Fitting a minibinder to a DUF3347 helix

How do you hold on to a helix whose greasy side chains sit among charged ones? On this DUF3347 domain-containing protein from a Chitinophagaceae bacterium, isoleucines and a methionine share a surface with acids and arginines. Covering nonpolar groups is generally favorable, but stripping water from a charge has a cost.

The target sequence: MIRFLFILLLFPLCTNAQSDSIATQEETIDKRIMFRSKVTQLTSYLNEGNGSAAKRLFKSVSDDMQIFIADTKSAMDSTKGSEHKKLEQKFDRQQQLFMQFQRFEPNLIRNKSSINTWTDQFIQTLY

The starting binder, 64 residues with two helices: SEAEEIRQELLDIAEKIVHDIYMKLQKENGDGEENKKEARKILKKLIRLMLQIVNLIIFLIFSA

Computed backbone of the complex, before any changes:
């Protein structure tokens, strides 16, 4: 009897609008953690002197950034007014940070500390 | 609102903890594809759990 009451109380929470909002937040948090993990691995390979692995991760991070930027562009194109302006500013900032990241490639080891500072700035655009 | 500000602060702390756990899982389980898939599944479960815990804490604090 009591087990069925707990199941009935928990089940609506899992299937209601709160569940939809939680799933969206889960995906956003997952993407930020995965991105940060890749950049952490990139700088770890640079510390180890493994330039080959670092170059592969640089490409992978660049590809992930382009997906984030495309998502922001899509959201921007489907909104109007002040919300569109906010998304446009985010899109412009993401593009600026992407161009900064590309400038690191000629000498990743020399730019290692800049990559760490840059990472926090880009992740702020993913909130 | 005060509740949402506190919730975001808790989420920021929890996200960093989950990231650190994920990085440790990747080191301990090695580079195999099955180990990476398992670490990925654990990460998704941890994110779901952290959201449920934070939301419950906020509910208990602000509904009392």
């Amino acid at each position: 009897m009591i087990r069925f009451l707990f199941i009935l109380l928990l089940f609506p929470l899992c299937t209601n609008a709160q569940s939809d909002s939680i799933a969206t937040q889960e995906e956003t948090i997952d993407k930020r953690i995965m991105f940060r993990s890749k950049v952490t691995q990139l700088t770890s390979y640079l510390n180890e002197g493994n330039g080959s692995a670092a170059k592969r991760l640089f490409k992978s991070v660049s590809d992930d950034m382009q997906i984030f930027i495309a998502d922001t562009k899509s959201a921007m194109d489907s909104t109007k007014g002040s919300e569109h302006k906010k998304l446009e500013q985010k899109f412009d900032r993401q593009q600026q940070l992407f161009m900064q990241f590309q400038r690191f490639e000629p000498n990743l080891i020399r730019n290692k500390s800049s990559i760490n500072t840059w990472t926090d700035q880009f992740i702020q655009t993913l909130y | 609102s005060e509740a949402e500000e506190i919730r975001q602060e808790l989420l920021d702390i929890a996200e960093k903890i989950v990231h650190d756990i994920y990085m440790k899982l990747q080191k301990e389980n090695g580079d195999g594809e099955e180990n990476k898939k398992e670490a990925r599944k654990i990460l998704k479960k941890l994110i779901r759990l952290m959201l449920q815990i934070v939301n419950l804490i906020i509910f208990l604090i602000f509904s009392a």

All structures and binding outcomes here are computer predictions, not measurements. Each mutant is built on the best design so far, the reference, and compared with it. Swaps are always in the binder.

The first mutant swaps I to V at position 47 and R to D at position 48. I47 rests against the target's E26, I29, D30 and I33, while R48 forms a salt bridge with that same E26. Would the predicted grip loosen? Yes, drastically, and no reliable bound structure emerges. A smaller nonpolar group and an acid facing an acid could both contribute.

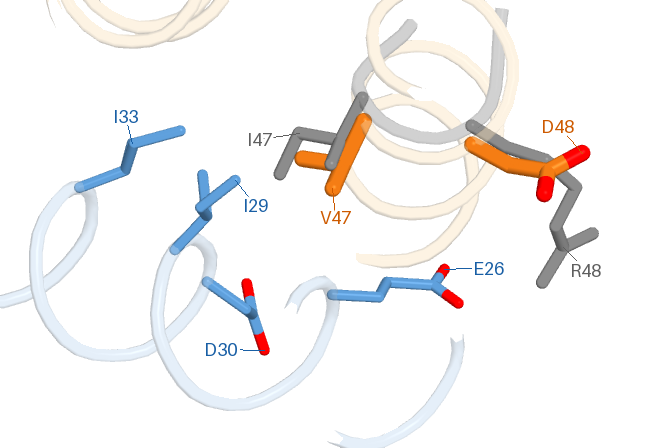
I to V at 47 and R to D at 48, with old side chains gray, new ones orange, and the target's E26, I29, D30 and I33 blue. These views use one predicted model apiece and draw its polar contacts as dashes; the description keeps to bonds found in a majority of the models.

The binder's E15 lies against the target's I29, R32 and I33, pairing its charge with R32. Which way does predicted binding move with E to Y at position 15? Sharply downward. The model cannot place the binder confidently, plausibly because tyrosine cannot supply the salt bridge.

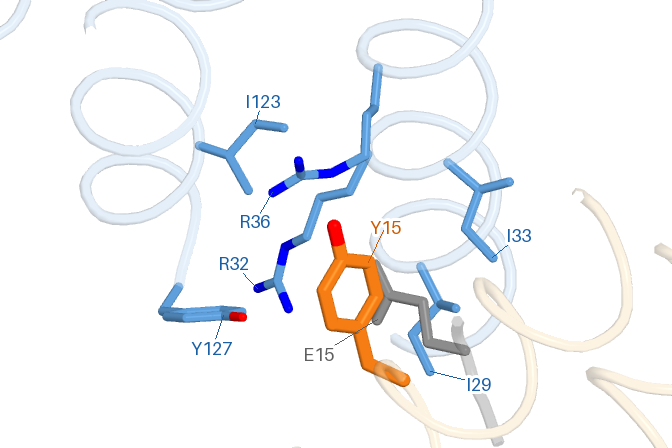
E to Y at 15, with the target's I29, R32, I33 and R36.

Next come E to D at position 15 and R to E at position 40. Like E15, the binder's R40 makes a salt bridge, here to the target's D30, and it also touches M34. Is predicted binding increased, decreased or unchanged? Greatly decreased, with no dependable docking. Aspartate may be too short to reach R32, and E40 may repel D30, but the pair hides which matters.

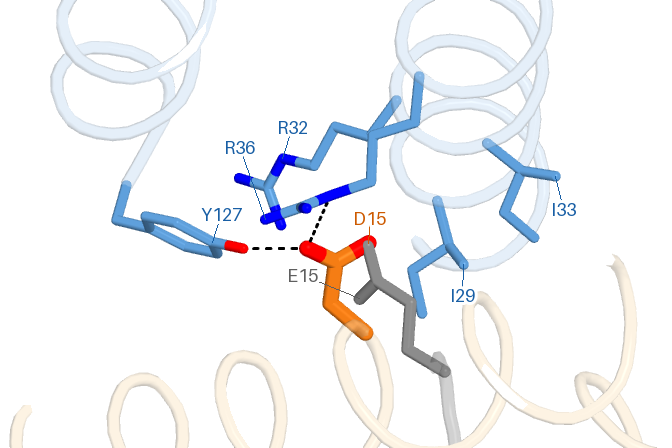
E to D at 15, with the target's I29, R32, I33 and R36.

The binder's Y22 contacts the target's M34 and S37, and R40 contacts D30 and M34. Would Y to F at position 22 plus R to W at position 40 make a better binder? Probably not; the prediction is far worse, and the binder's placement is uncertain. Either the missing hydroxyl or a bulky, uncharged ring near D30 could be responsible.

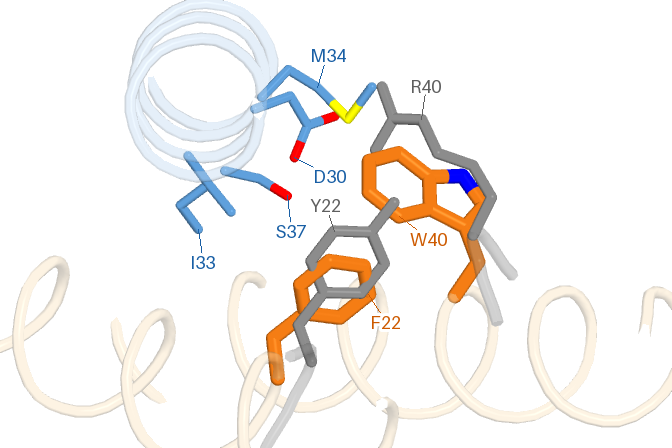
Y to F at 22 and R to W at 40, with the target's D30, I33, M34 and S37.

Does E to A at position 15, shortening the partner of the target's R32, improve or worsen predicted binding? It worsens it severely, leaving no trustworthy complex. Since small and large replacements both fare badly, bulk alone seems an unlikely explanation.

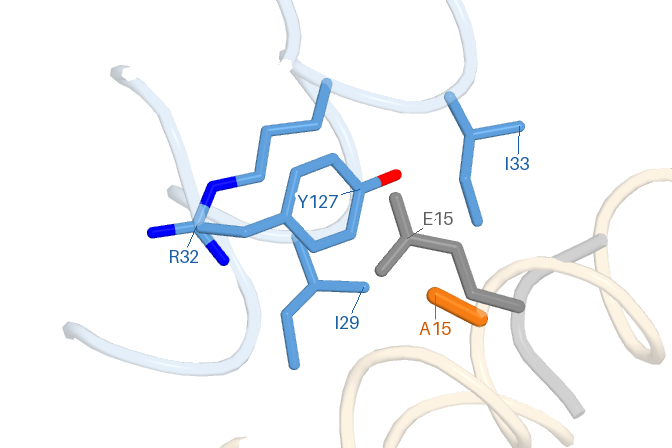
E to A at 15, with the target's I29, R32 and I33.

Now take R to H at position 40, opposite the target's D30 and M34, with L to I at position 60, which has no steady target contact. Would the modelled grip loosen? No, it stays about the same. H40 hydrogen-bonds to D30 and still touches M34, suggesting that a hydrogen bond can stand in for this salt bridge. The reference is unchanged.

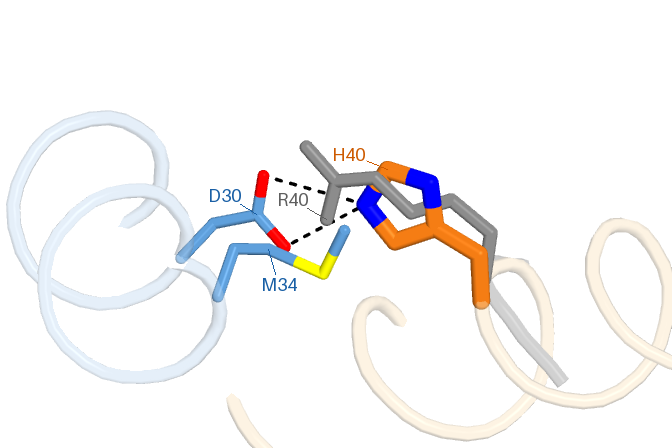
R to H at 40, with the target's D30 and M34.

The binder's L51 sits against the target's Q25, E26 and I29. Where does predicted binding go with L to E at position 51? Steeply down, with no convincing bound arrangement. The likely trouble is a negative charge beside the target's E26.

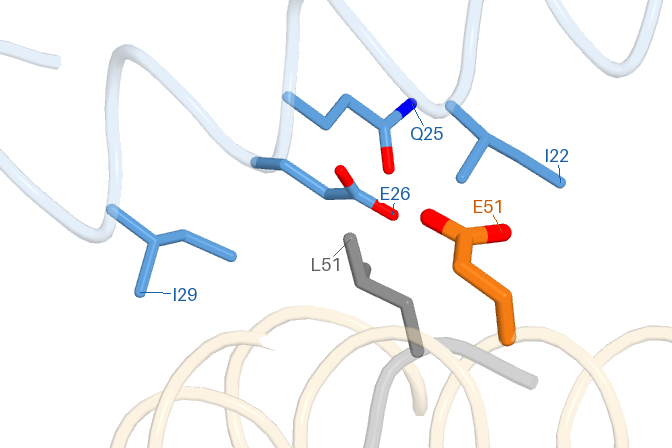
L to E at 51, overlaid on the earlier design's pose, with the target's Q25, E26 and I29.

The binder's V18 touches just the target's I33. Does V to L at position 18 increase predicted binding, decrease it or leave it unchanged? It increases it. L18 has the same partner, and the binder's E15 and L43 lose contact with the target's I29 and M34, respectively, so the contacts don't explain the gain. Leucine's longer reach or stronger helix preference may help. This mutant becomes the reference.

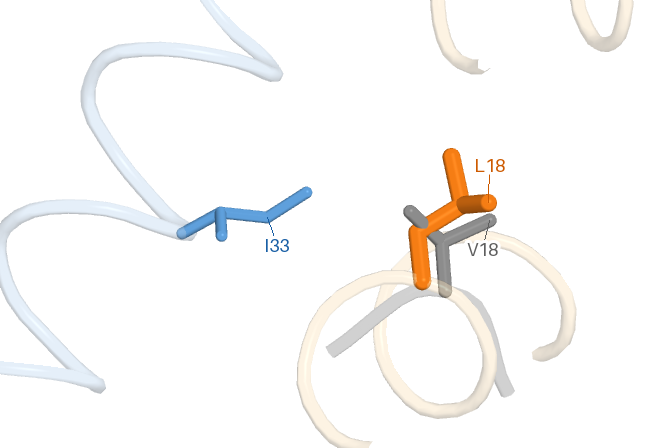
V to L at 18, with the target's I33.

Would Y to F at position 22 alone, facing the target's M34 and S37, make the binder better? Probably not; the prediction is about level, so the reference stays. F22 keeps both contacts, and the binder's Q26 gains a hydrogen bond to S37. The hydroxyl looks dispensable, casting suspicion on W40 in the earlier pair, although that mutant lacked L18.

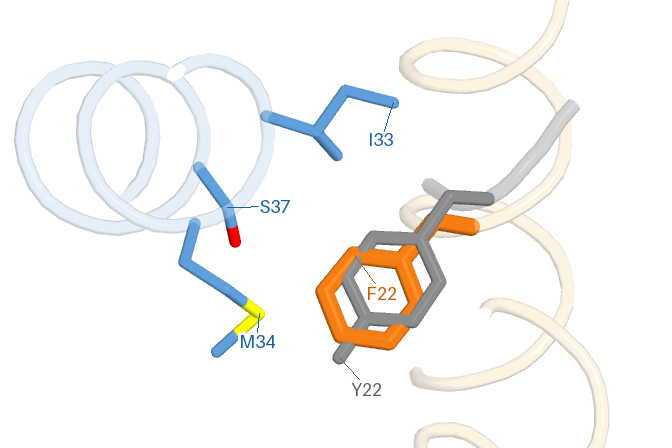
Y to F at 22, with the target's I33, M34 and S37.

Does L to M at position 51, against the target's Q25, E26 and I29, improve or worsen predicted binding? Neither; it looks neutral and is not kept. Methionine touches the same residues, so another uncharged, greasy side chain apparently serves.

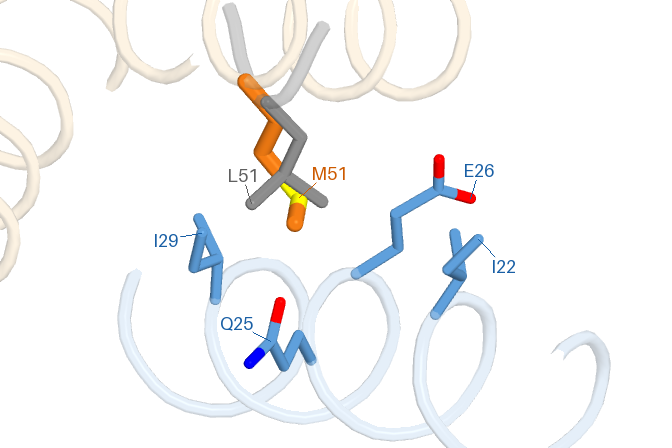
L to M at 51, with the target's Q25, E26 and I29.

The binder's H19 lies over the target's I33, R36 and S37. With H to F at position 19, would the predicted grip loosen? No, it tightens. F19 keeps those neighbors and reaches the target's T40, although the binder's I47 and M50 slip off I33 and I29, respectively. A larger, less polar ring probably covers this patch better. This is the new reference.

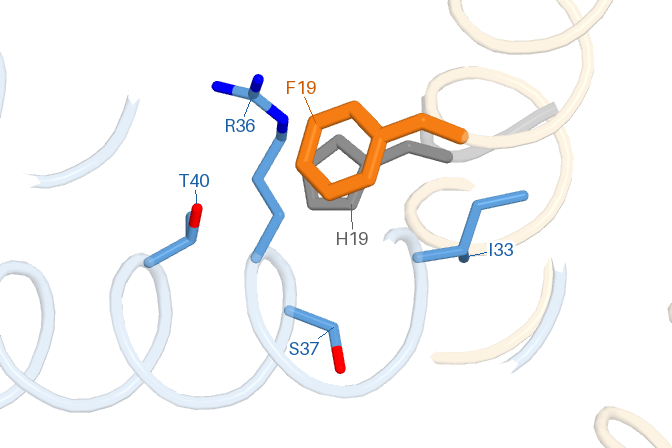
H to F at 19, with the target's I33, R36, S37 and T40.

The binder's E15 now touches the target's I33 and still pairs with R32. Which way does predicted binding move with E to M at position 15? Downward. M15 lies against I29 and R32 without a salt bridge, and the binder's F19 loses I33. Packing alone appears not to replace the charge.

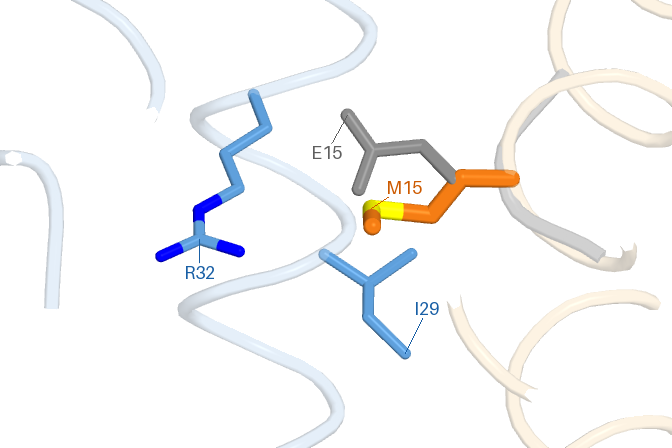
E to M at 15, with the old binder overlaid on the new pose and the target's I29 and R32.

Consider E to Q at position 15, the partner of the target's R32, with F to L at position 19, which covers its I33, R36, S37 and T40. Is predicted binding increased, decreased or unchanged? Decreased. Q15 touches only I29, and L19 no longer reaches T40. Both the lost charge and the lost ring are plausible causes.

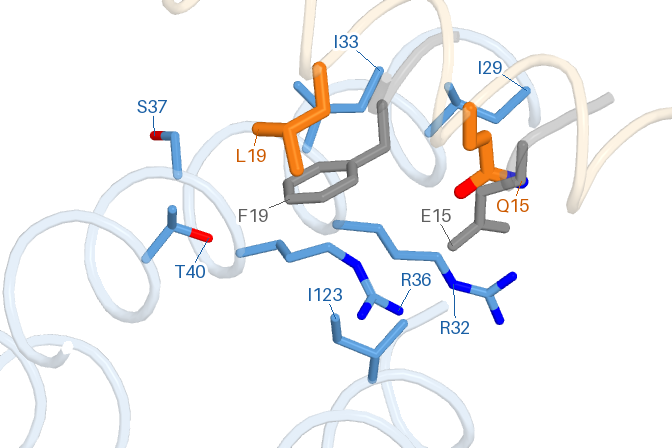
E to Q at 15 and F to L at 19, with the target's I29, R32, I33, R36, S37 and T40.

The binder's R7 hydrogen-bonds to the target's Q25, while its Q26 only grazes the target's S37 and Q41. Would R to I at position 7 and Q to E at position 26 make it better? Probably not; the prediction hardly moves, and the reference stands. I7 makes no lasting contact and the binder's E26 remains marginal, so both positions seem peripheral.

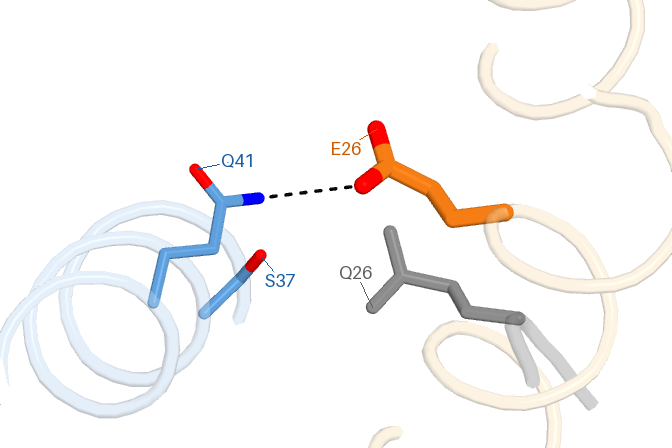
Q to E at 26, with the target's S37 and Q41.

The binder's L51 meets the target's Q25, E26 and I29, whereas its S63 has no steady partner. Does L to V at position 51 with S to H at position 63 improve or worsen predicted binding? It improves it, and both swaps enter the reference. V51 touches only E26 and H63 stays out of contact, but the binder's L11 now meets Q25 and its E15 regains I29. A smaller residue may let the helices settle differently, though neither swap can take sole credit.

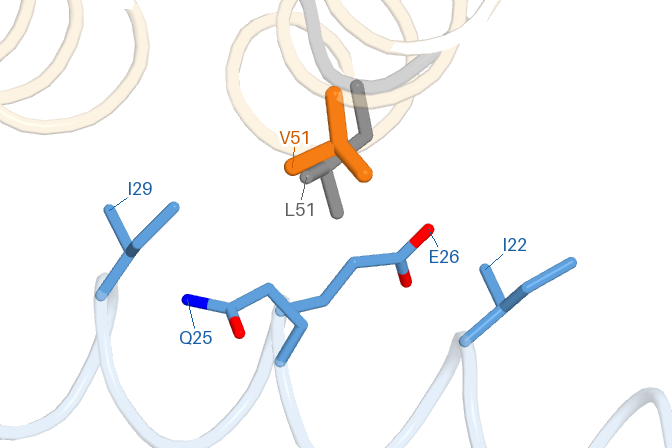
L to V at 51, with the target's Q25, E26 and I29.

The binder's D12 just brushes the target's R32. Would D to E at position 12 loosen the predicted grip? No, it stays much the same, and the swap is not kept. Despite its extra length, E12 finds no steady partner.

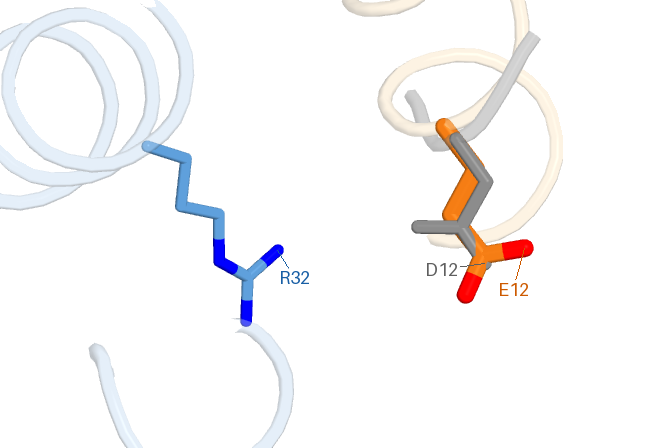
D to E at 12, with the target's R32.

The best design carries L18, F19, V51 and H63. It has a confidently modelled interface and is predicted to bind far better than the start.

Its sequence: SEAEEIRQELLDIAEKILFDIYMKLQKENGDGEENKKEARKILKKLIRLMVQIVNLIIFLIFHA

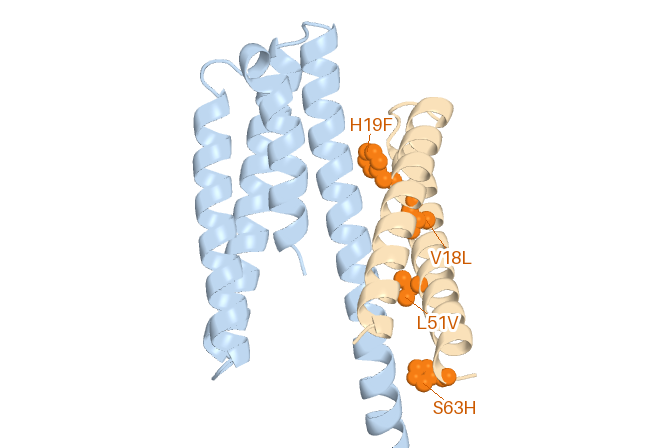
The final complex, with the target pale blue, the binder pale orange, and side chains that differ from the start as orange spheres.

The predictions favor nonpolar cover around the target's I33: leucine at binder position 18, phenylalanine at 19, and tyrosine or phenylalanine at 22. The binder's M23, L43 and I47 extend that cover, though none is tested alone. Position 51 suits an uncharged, nonpolar residue, with valine in the best design.

Among the polar contacts, the predictions most clearly favor glutamate at 15, facing the target's R32; every mutant that replaces it fares worse. They also support arginine or histidine at 40, facing D30, and keeping R48 opposite E26. Avoid an acid at 51 and, on the weaker evidence of paired swaps, acids at 40 or 48 and tryptophan at 40.